# Designing a minibinder against a Pseudomonas TriTu family immunity protein

An arginine stands out on the β-sheet of this TriTu family immunity protein from Pseudomonas, sharing its surface with a glutamate and several hydrophobic side chains. A 93-residue minibinder was modelled against that surface. Both the complexes and the effects on binding described here came from computation, and none was measured.

Target sequence: MFIEILAWLDVNSKRKLELNENELSSSAVINIDDECNLARLTLWDDDSCVIEAVNVDTGSYIINERYEIKDLQGFIDVFGKFNAVLK

Starting binder: SRPRRAEKVASFFVPMRQEDALRLKAALREAGVEVLNVEVAKDPLGRLLAENPTPRSRRVEPPPEEGGELIRFIVAEERAERAREVIEAFLAQ

This is the structural model for those sequences.
Amino acid sequence: MFIEILAWLDVNSKRKLELNENELSSSAVINIDDECNLARLTLWDDDSCVIEAVNVDTGSYIINERYEIKDLQGFIDVFGKFNAVLK
Amino acid sequence: SRPRRAEKVASFFVPMRQEDALRLKAALREAGVEVLNVEVAKDPLGRLLAENPTPRSRRVEPPPEEGGELIRFIVAEERAERAREVIEAFLAQ
């Protein structure tokens, strides 16, 4: 369902989606750099997803969680959690 | 299949070539450590994490070989100590 999630992101995300493909992995990444935080959502082609954010001054994790996405609503929930961390 | 729940993970940032990363992934699996995800770490967050090690984000510091990249290995947090041992042994060869 990786492709279905990417299609949803194209319509619903306000962020730049970066596609990465190499010998190690295929993924889609949203990077967010605001004055307080560096954050990243990564969706791999095996439907695993990591959401992470760190405080730029301390380098400490605000969130660092991995999910296995089972359906589109599950991804939507994870994406909502990612955005909520960023306010 | 497991329910959709947050899983705690640890990351290891290792300077190496991509082909060597595949060999290390295999060595980890043989040692009982599944690599949940592996990627080339070249984004701003990856660089910040590599420069500011935490219990969940560690950098392994061999001298980098020419042409290498920073590779991120993601493992289950409960496997992190075993992963560290395997990675260090792999790089000491």

That arginine, target R40, formed salt bridges with binder E39 and D43. The binder's second helix lay across target L38 and V54, its first helix met target L24, and its N-terminal segment ran alongside target N64 to Y67. Every substitution was made in the binder and compared with the baseline, the best design up to that point.

## Trial 1: R72N

R72N probably impaired binding, according to the prediction, and was dropped. On the binder's fourth strand, R72 had formed a salt bridge with target E52 despite lying close to the like charge of target R40. The shorter, neutral asparagine lost the bridge and only grazed target R40. The attraction was apparently worth more than relief from the repulsion.

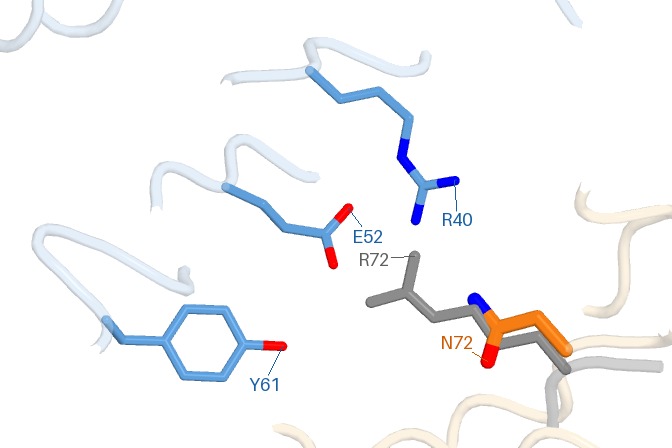
R72N near target R40, E52 and Y61, with the old side chain in gray, the new one in orange and target residues in blue. These views use one predicted model apiece and draw its polar contacts as dashes; only those that persist from model to model count as bonds in the text.

## Trial 2: T54S

After T54S, the predicted affinity was about the same. This loop threonine had only brushed target G59 and Y61, and serine made no consistent contact, so the missing methyl group seemed to matter little. The baseline kept threonine.

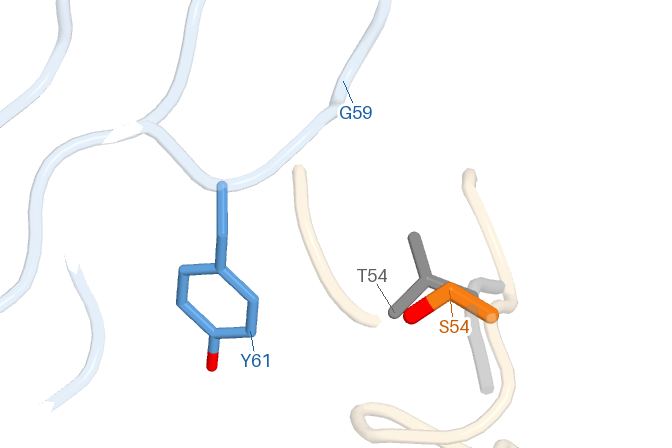
T54S beside target G59 and Y61.

## Trial 3: A21E and I74A

When A21E and I74A went into the binder, predicted affinity fell sharply, and both were discarded. Binder A21, in the first helix, had rested against target L24, and I74, on the fourth strand, against target W44. The variant could not be placed reliably. Putting a charge beside a leucine or uncovering the tryptophan could each have been responsible.

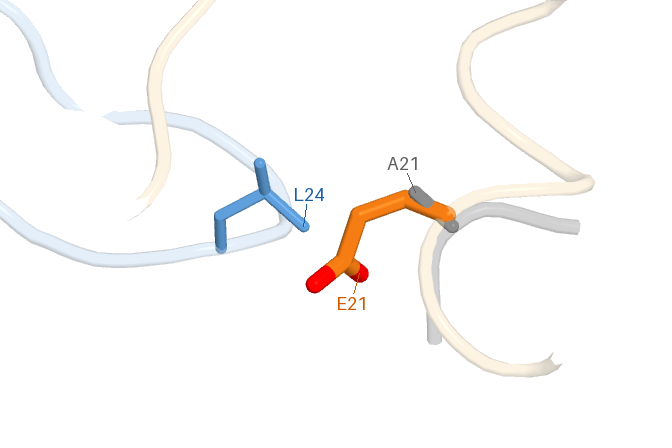
A21E beside target L24.

## Trial 4: A6S, Q18S, N37V and E39S

Together, A6S, Q18S, N37V and E39S were predicted to impair binding, and none was kept. On the binder's second strand, V37 lost asparagine's hydrogen bonds to target S48 and R66, and S39 lost the salt bridge to target R40. The valine met target L24 and S25 instead, suggesting that the strand had shifted. The serines at binder positions 6 and 18 hardly reached the target, so the damage could not be assigned to one substitution.

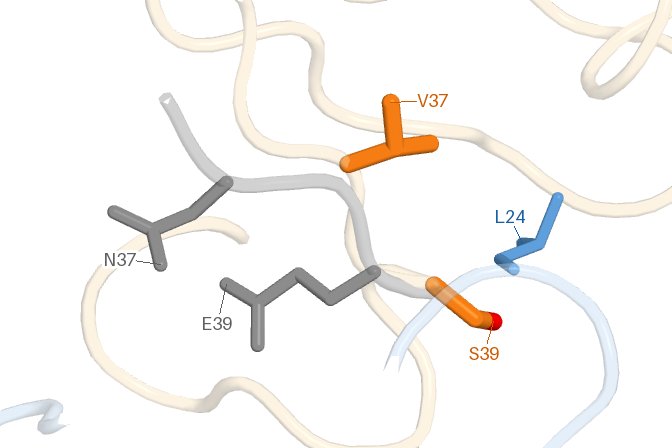
N37V and E39S with target L24, the old binder superimposed on the new pose.

## Trial 5: R72K

After R72K, the computed affinity was essentially unchanged, and arginine stayed. Lysine preserved the salt bridge to target E52 and still sat near target R40. Set beside the asparagine result, this suggested that the position needed a long, positive side chain, with either kind serving.

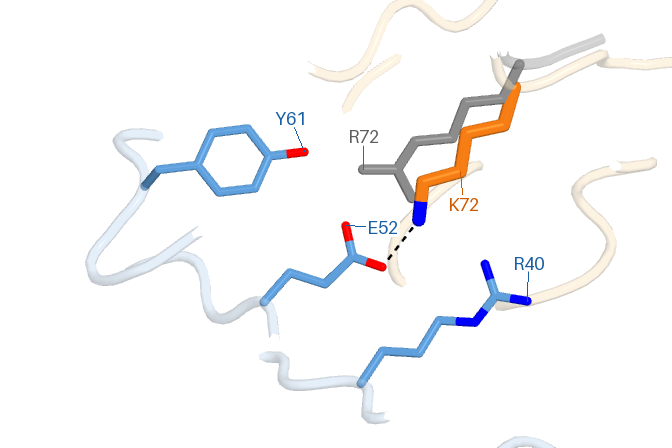
R72K with target R40, E52 and Y61.

## Trial 6: Q18M

With Q18M in the binder, predicted affinity held. Glutamine in the first helix had leaned on target L24, and methionine did likewise while also reaching target N22. The added nonpolar contact brought no evident benefit, and it was not carried forward.

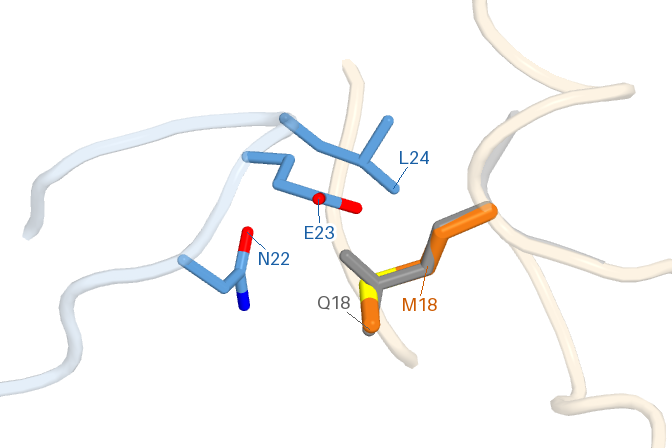
Q18M with target N22, E23 and L24.

## Trial 7: Q18M, N37M, R72H and I74L

Q18M, N37M, R72H and I74L were together predicted to impair binding severely, leaving the baseline in place. No trustworthy arrangement of the complex emerged. Since Q18M had been tolerated alone, suspicion fell on the others. Methionine could not reproduce the hydrogen bonds of binder N37, a mostly neutral histidine would be a poor partner for target E52, and leucine changed the shape offered to target W44.

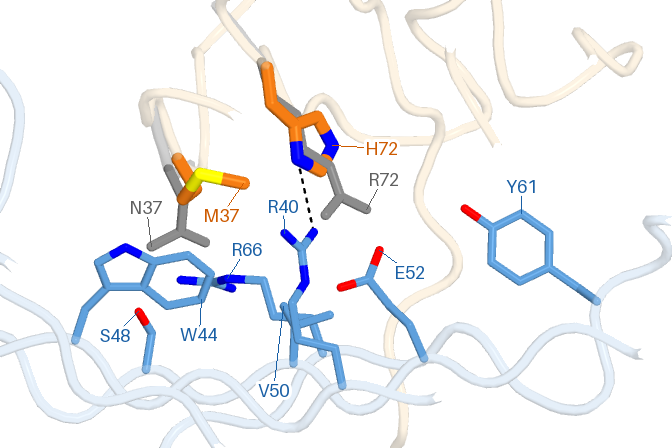
N37M and R72H among target R40, W44, S48, E52 and R66.

## Trial 8: S1Y

After S1Y, the predicted affinity was lower, so serine remained. Neither residue at the binder's N-terminus made a lasting contact with the target, and the contacts did not explain the loss.

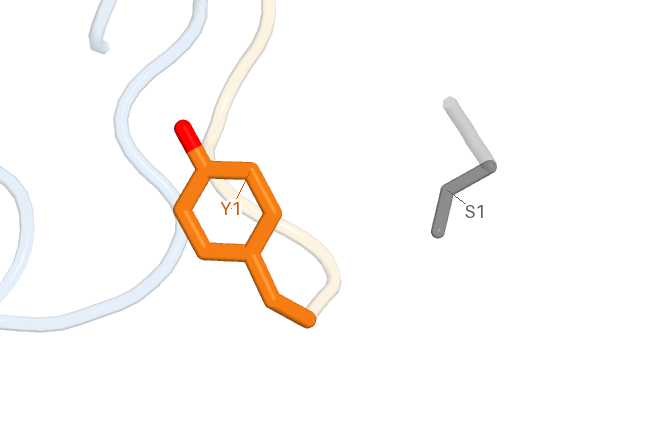
S1Y, with the old binder superimposed on the new pose and no target residue near enough to draw.

## Trial 9: R5W and I71L

When R5W and I71L were introduced, modelled affinity fell, and the pair was set aside. The loop tryptophan merely skimmed target R66 and Y67, as arginine had. On the fourth strand, binder L71 still touched target L24, but binder A21 and L22 no longer did. The altered branching may have disturbed this hydrophobic cluster, although neither substitution was tested alone.

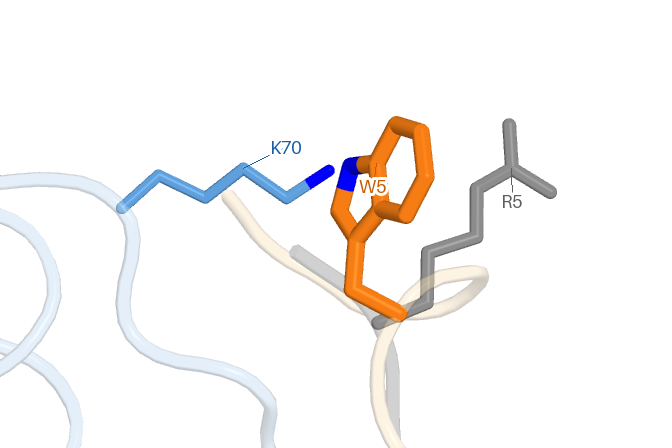
R5W with target K70.

## Trial 10: V40I and R72A

V40I with R72A was predicted to weaken binding greatly, and neither was retained. Isoleucine on the binder's second strand settled against target N22, which valine had scarcely reached, while alanine lost steady contact with the target. The missing salt bridge to target E52 was the likelier cause, given trial 1, but the isoleucine could have contributed.

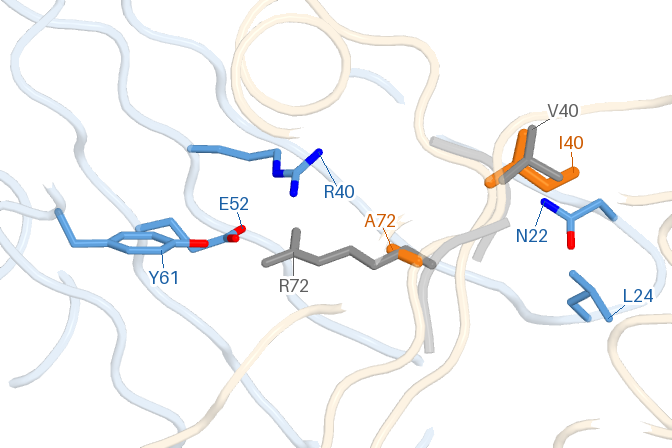
R72A and V40I with target N22, L24, R40, E52 and Y61.

## Trial 11: A6S, E7Y, L36V and R72S

After A6S, E7Y, L36V and R72S, the expected affinity was lower, and the baseline stood. Binder S6 still touched target Y67, while binder Y7 and V36 stayed against target R66. Binder S72, however, could not bridge to target E52, and binder E39 traded its salt bridge with target R40 for hydrogen bonds to target N20, S25 and S27. These apparently did not make up for the lost charge pairs.

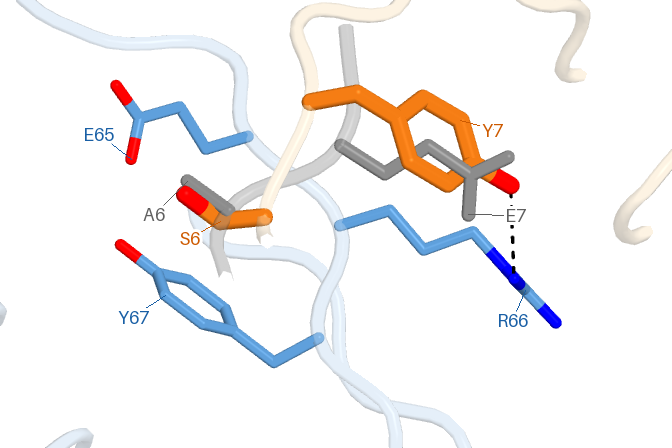
E7Y and A6S alongside target E65, R66 and Y67.

## Trial 12: Q18N and E39Q

With Q18N and E39Q in place, predicted affinity fell, and both were dropped. Binder N18 gained a hydrogen bond to target E23. Binder Q39 hydrogen-bonded to target T42 and lay against target W44, but had no charge to pair with target R40. As in trials 4 and 11, losing that bridge accompanied a poorer result, though it was never the only change.

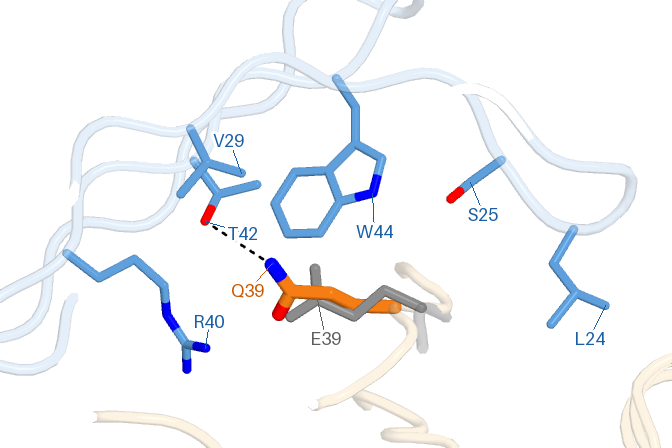
E39Q near target R40, T42 and W44.

## Trial 13: P44R

P44R probably improved binding, by the prediction, and gave a new baseline. Proline at the start of the binder's second helix had touched target L38. Arginine kept that contact and added a salt bridge to target D33, while neighbouring binder D43 gained a hydrogen bond to target N31. Arginine seemed to suit the spot because its aliphatic stem could cover the leucine while its charged tip reached the aspartate.

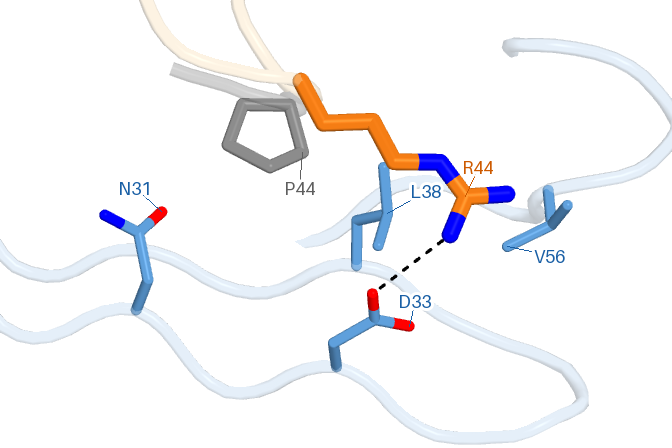
P44R with target N31, D33, L38 and V56.

## Trial 14: E7Q, V38L, L45F and L48F

After E7Q, V38L, L45F and L48F, the predicted affinity was higher, and all four joined P44R in the baseline. In the second helix, binder F45 covered target L38, A39, R40, E52 and V54, as leucine had. Binder F48 retained target L38, V54 and G59 and extended to target V56, so the larger rings plausibly filled this mostly nonpolar patch better.

Binder Q7 exchanged a salt bridge with target R66 for a hydrogen bond and kept the backbone pairing, while binder L38 preserved valine's contacts with target L24 and S25. The credit belonged to the set as a whole.

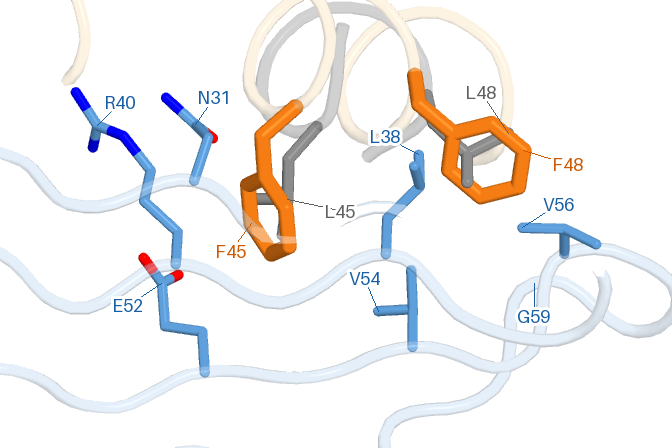
L45F and L48F over target L38, R40, E52, V54, V56 and G59.

## Trial 15: K42M and R56I

When K42M and R56I were added, computed affinity held, and neither loop substitution was adopted. Binder position 42 had no stable target contact either way. Binder I56 lay against target Y61 and N64 as arginine had, but lost a hydrogen bond to the latter's backbone, which appeared dispensable in this pairing.

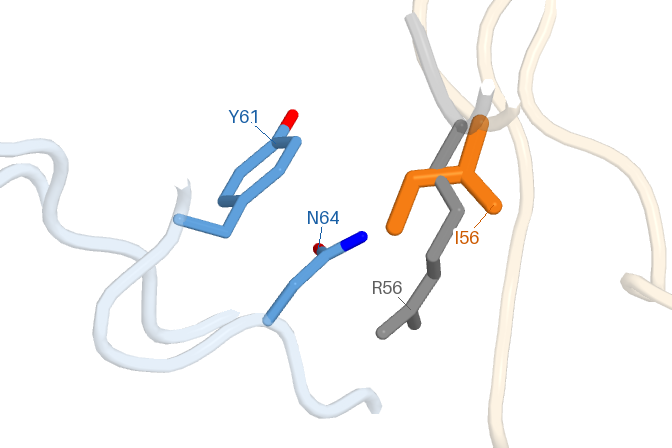
R56I beside target Y61 and N64.

## Trial 16: P3D and R72N

P3D with R72N was predicted to impair binding badly, and the pair was rejected. Binder P3, in the N-terminal loop, had made only glancing contacts, which aspartate gave up. Asparagine again broke the salt bridge to target E52, and binder Q7 lost part of its hold on target R66. The bridge seemed to remain important in the remodelled interface, though P3D may have added to the loss.

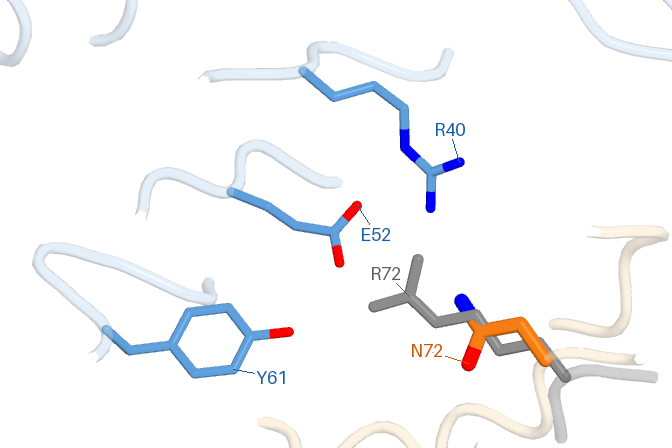
R72N with target R40, E52 and Y61.

## Trial 17: R2N and Q18S

After R2N and Q18S, the modelled affinity was about the same, and the baseline was unchanged. Binder position 2 did not engage the target before or after, and binder S18 touched target E23 as well as L24. Together with Q18M, this implied that size alone mattered little at position 18.

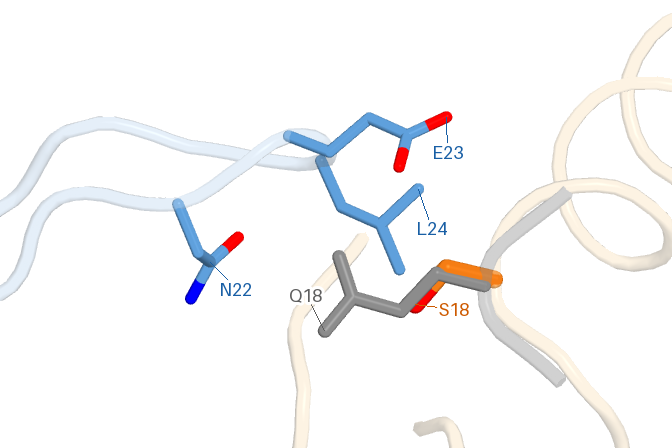
Q18S with target N22, E23 and L24.

## Trial 18: Q18R and P62A

When Q18R and P62A went in, predicted affinity rose, and both were kept. Binder R18 stayed against target L24 and formed a salt bridge with target E23, which none of the neutral residues tried there could offer. Binder loop position 62 made no steady contact as proline or alanine. The arginine was therefore the likelier source of the gain, although it was not isolated.

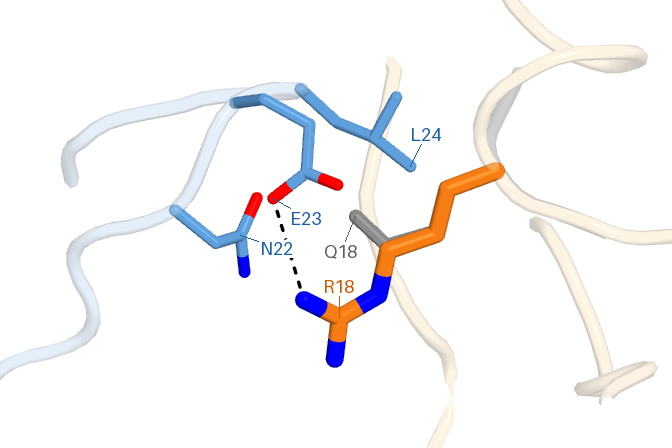
Q18R with target N22, E23 and L24.

## The final design and what the target wants

The best design carried E7Q, Q18R, V38L, P44R, L45F, L48F and P62A. It was predicted to bind far better than the starting binder, with a confidently modelled interface.

Final binder: SRPRRAQKVASFFVPMRREDALRLKAALREAGVEVLNLEVAKDRFGRFLAENPTPRSRRVEAPPEEGGELIRFIVAEERAERAREVIEAFLAQ

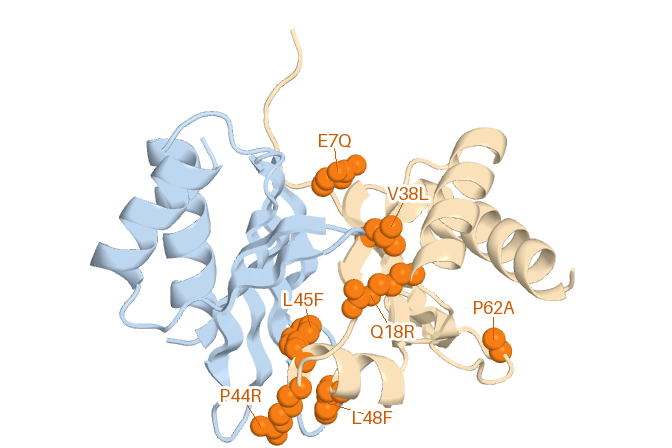
The final complex, with the target in pale blue, the binder in pale orange and side chains that differ from the start as orange spheres.

The predictions favored long, positive binder side chains facing the target's acidic residues: arginine or lysine at 72 for target E52, arginine at 44 for target D33 and, less certainly, arginine at 18 for target E23. The best designs also met target R40 with acidic residues at binder positions 39 and 43.

The favored nonpolar surface placed large side chains at binder positions 45 and 48 over target L38 and V54. Binder A21, L22, L38 and I71 gathered around target L24, and binder I74 covered target W44. Binder N37 hydrogen-bonded to target S48 and R66, while the backbone at binder positions 7 and 9 bonded to the target strand carrying N64 and R66.

The clearest thing to avoid was losing the positive charge at binder position 72. Combined substitutions also argued, more tentatively, against neutralizing binder E39, making binder N37 hydrophobic, or disturbing the packing around target L24 and W44.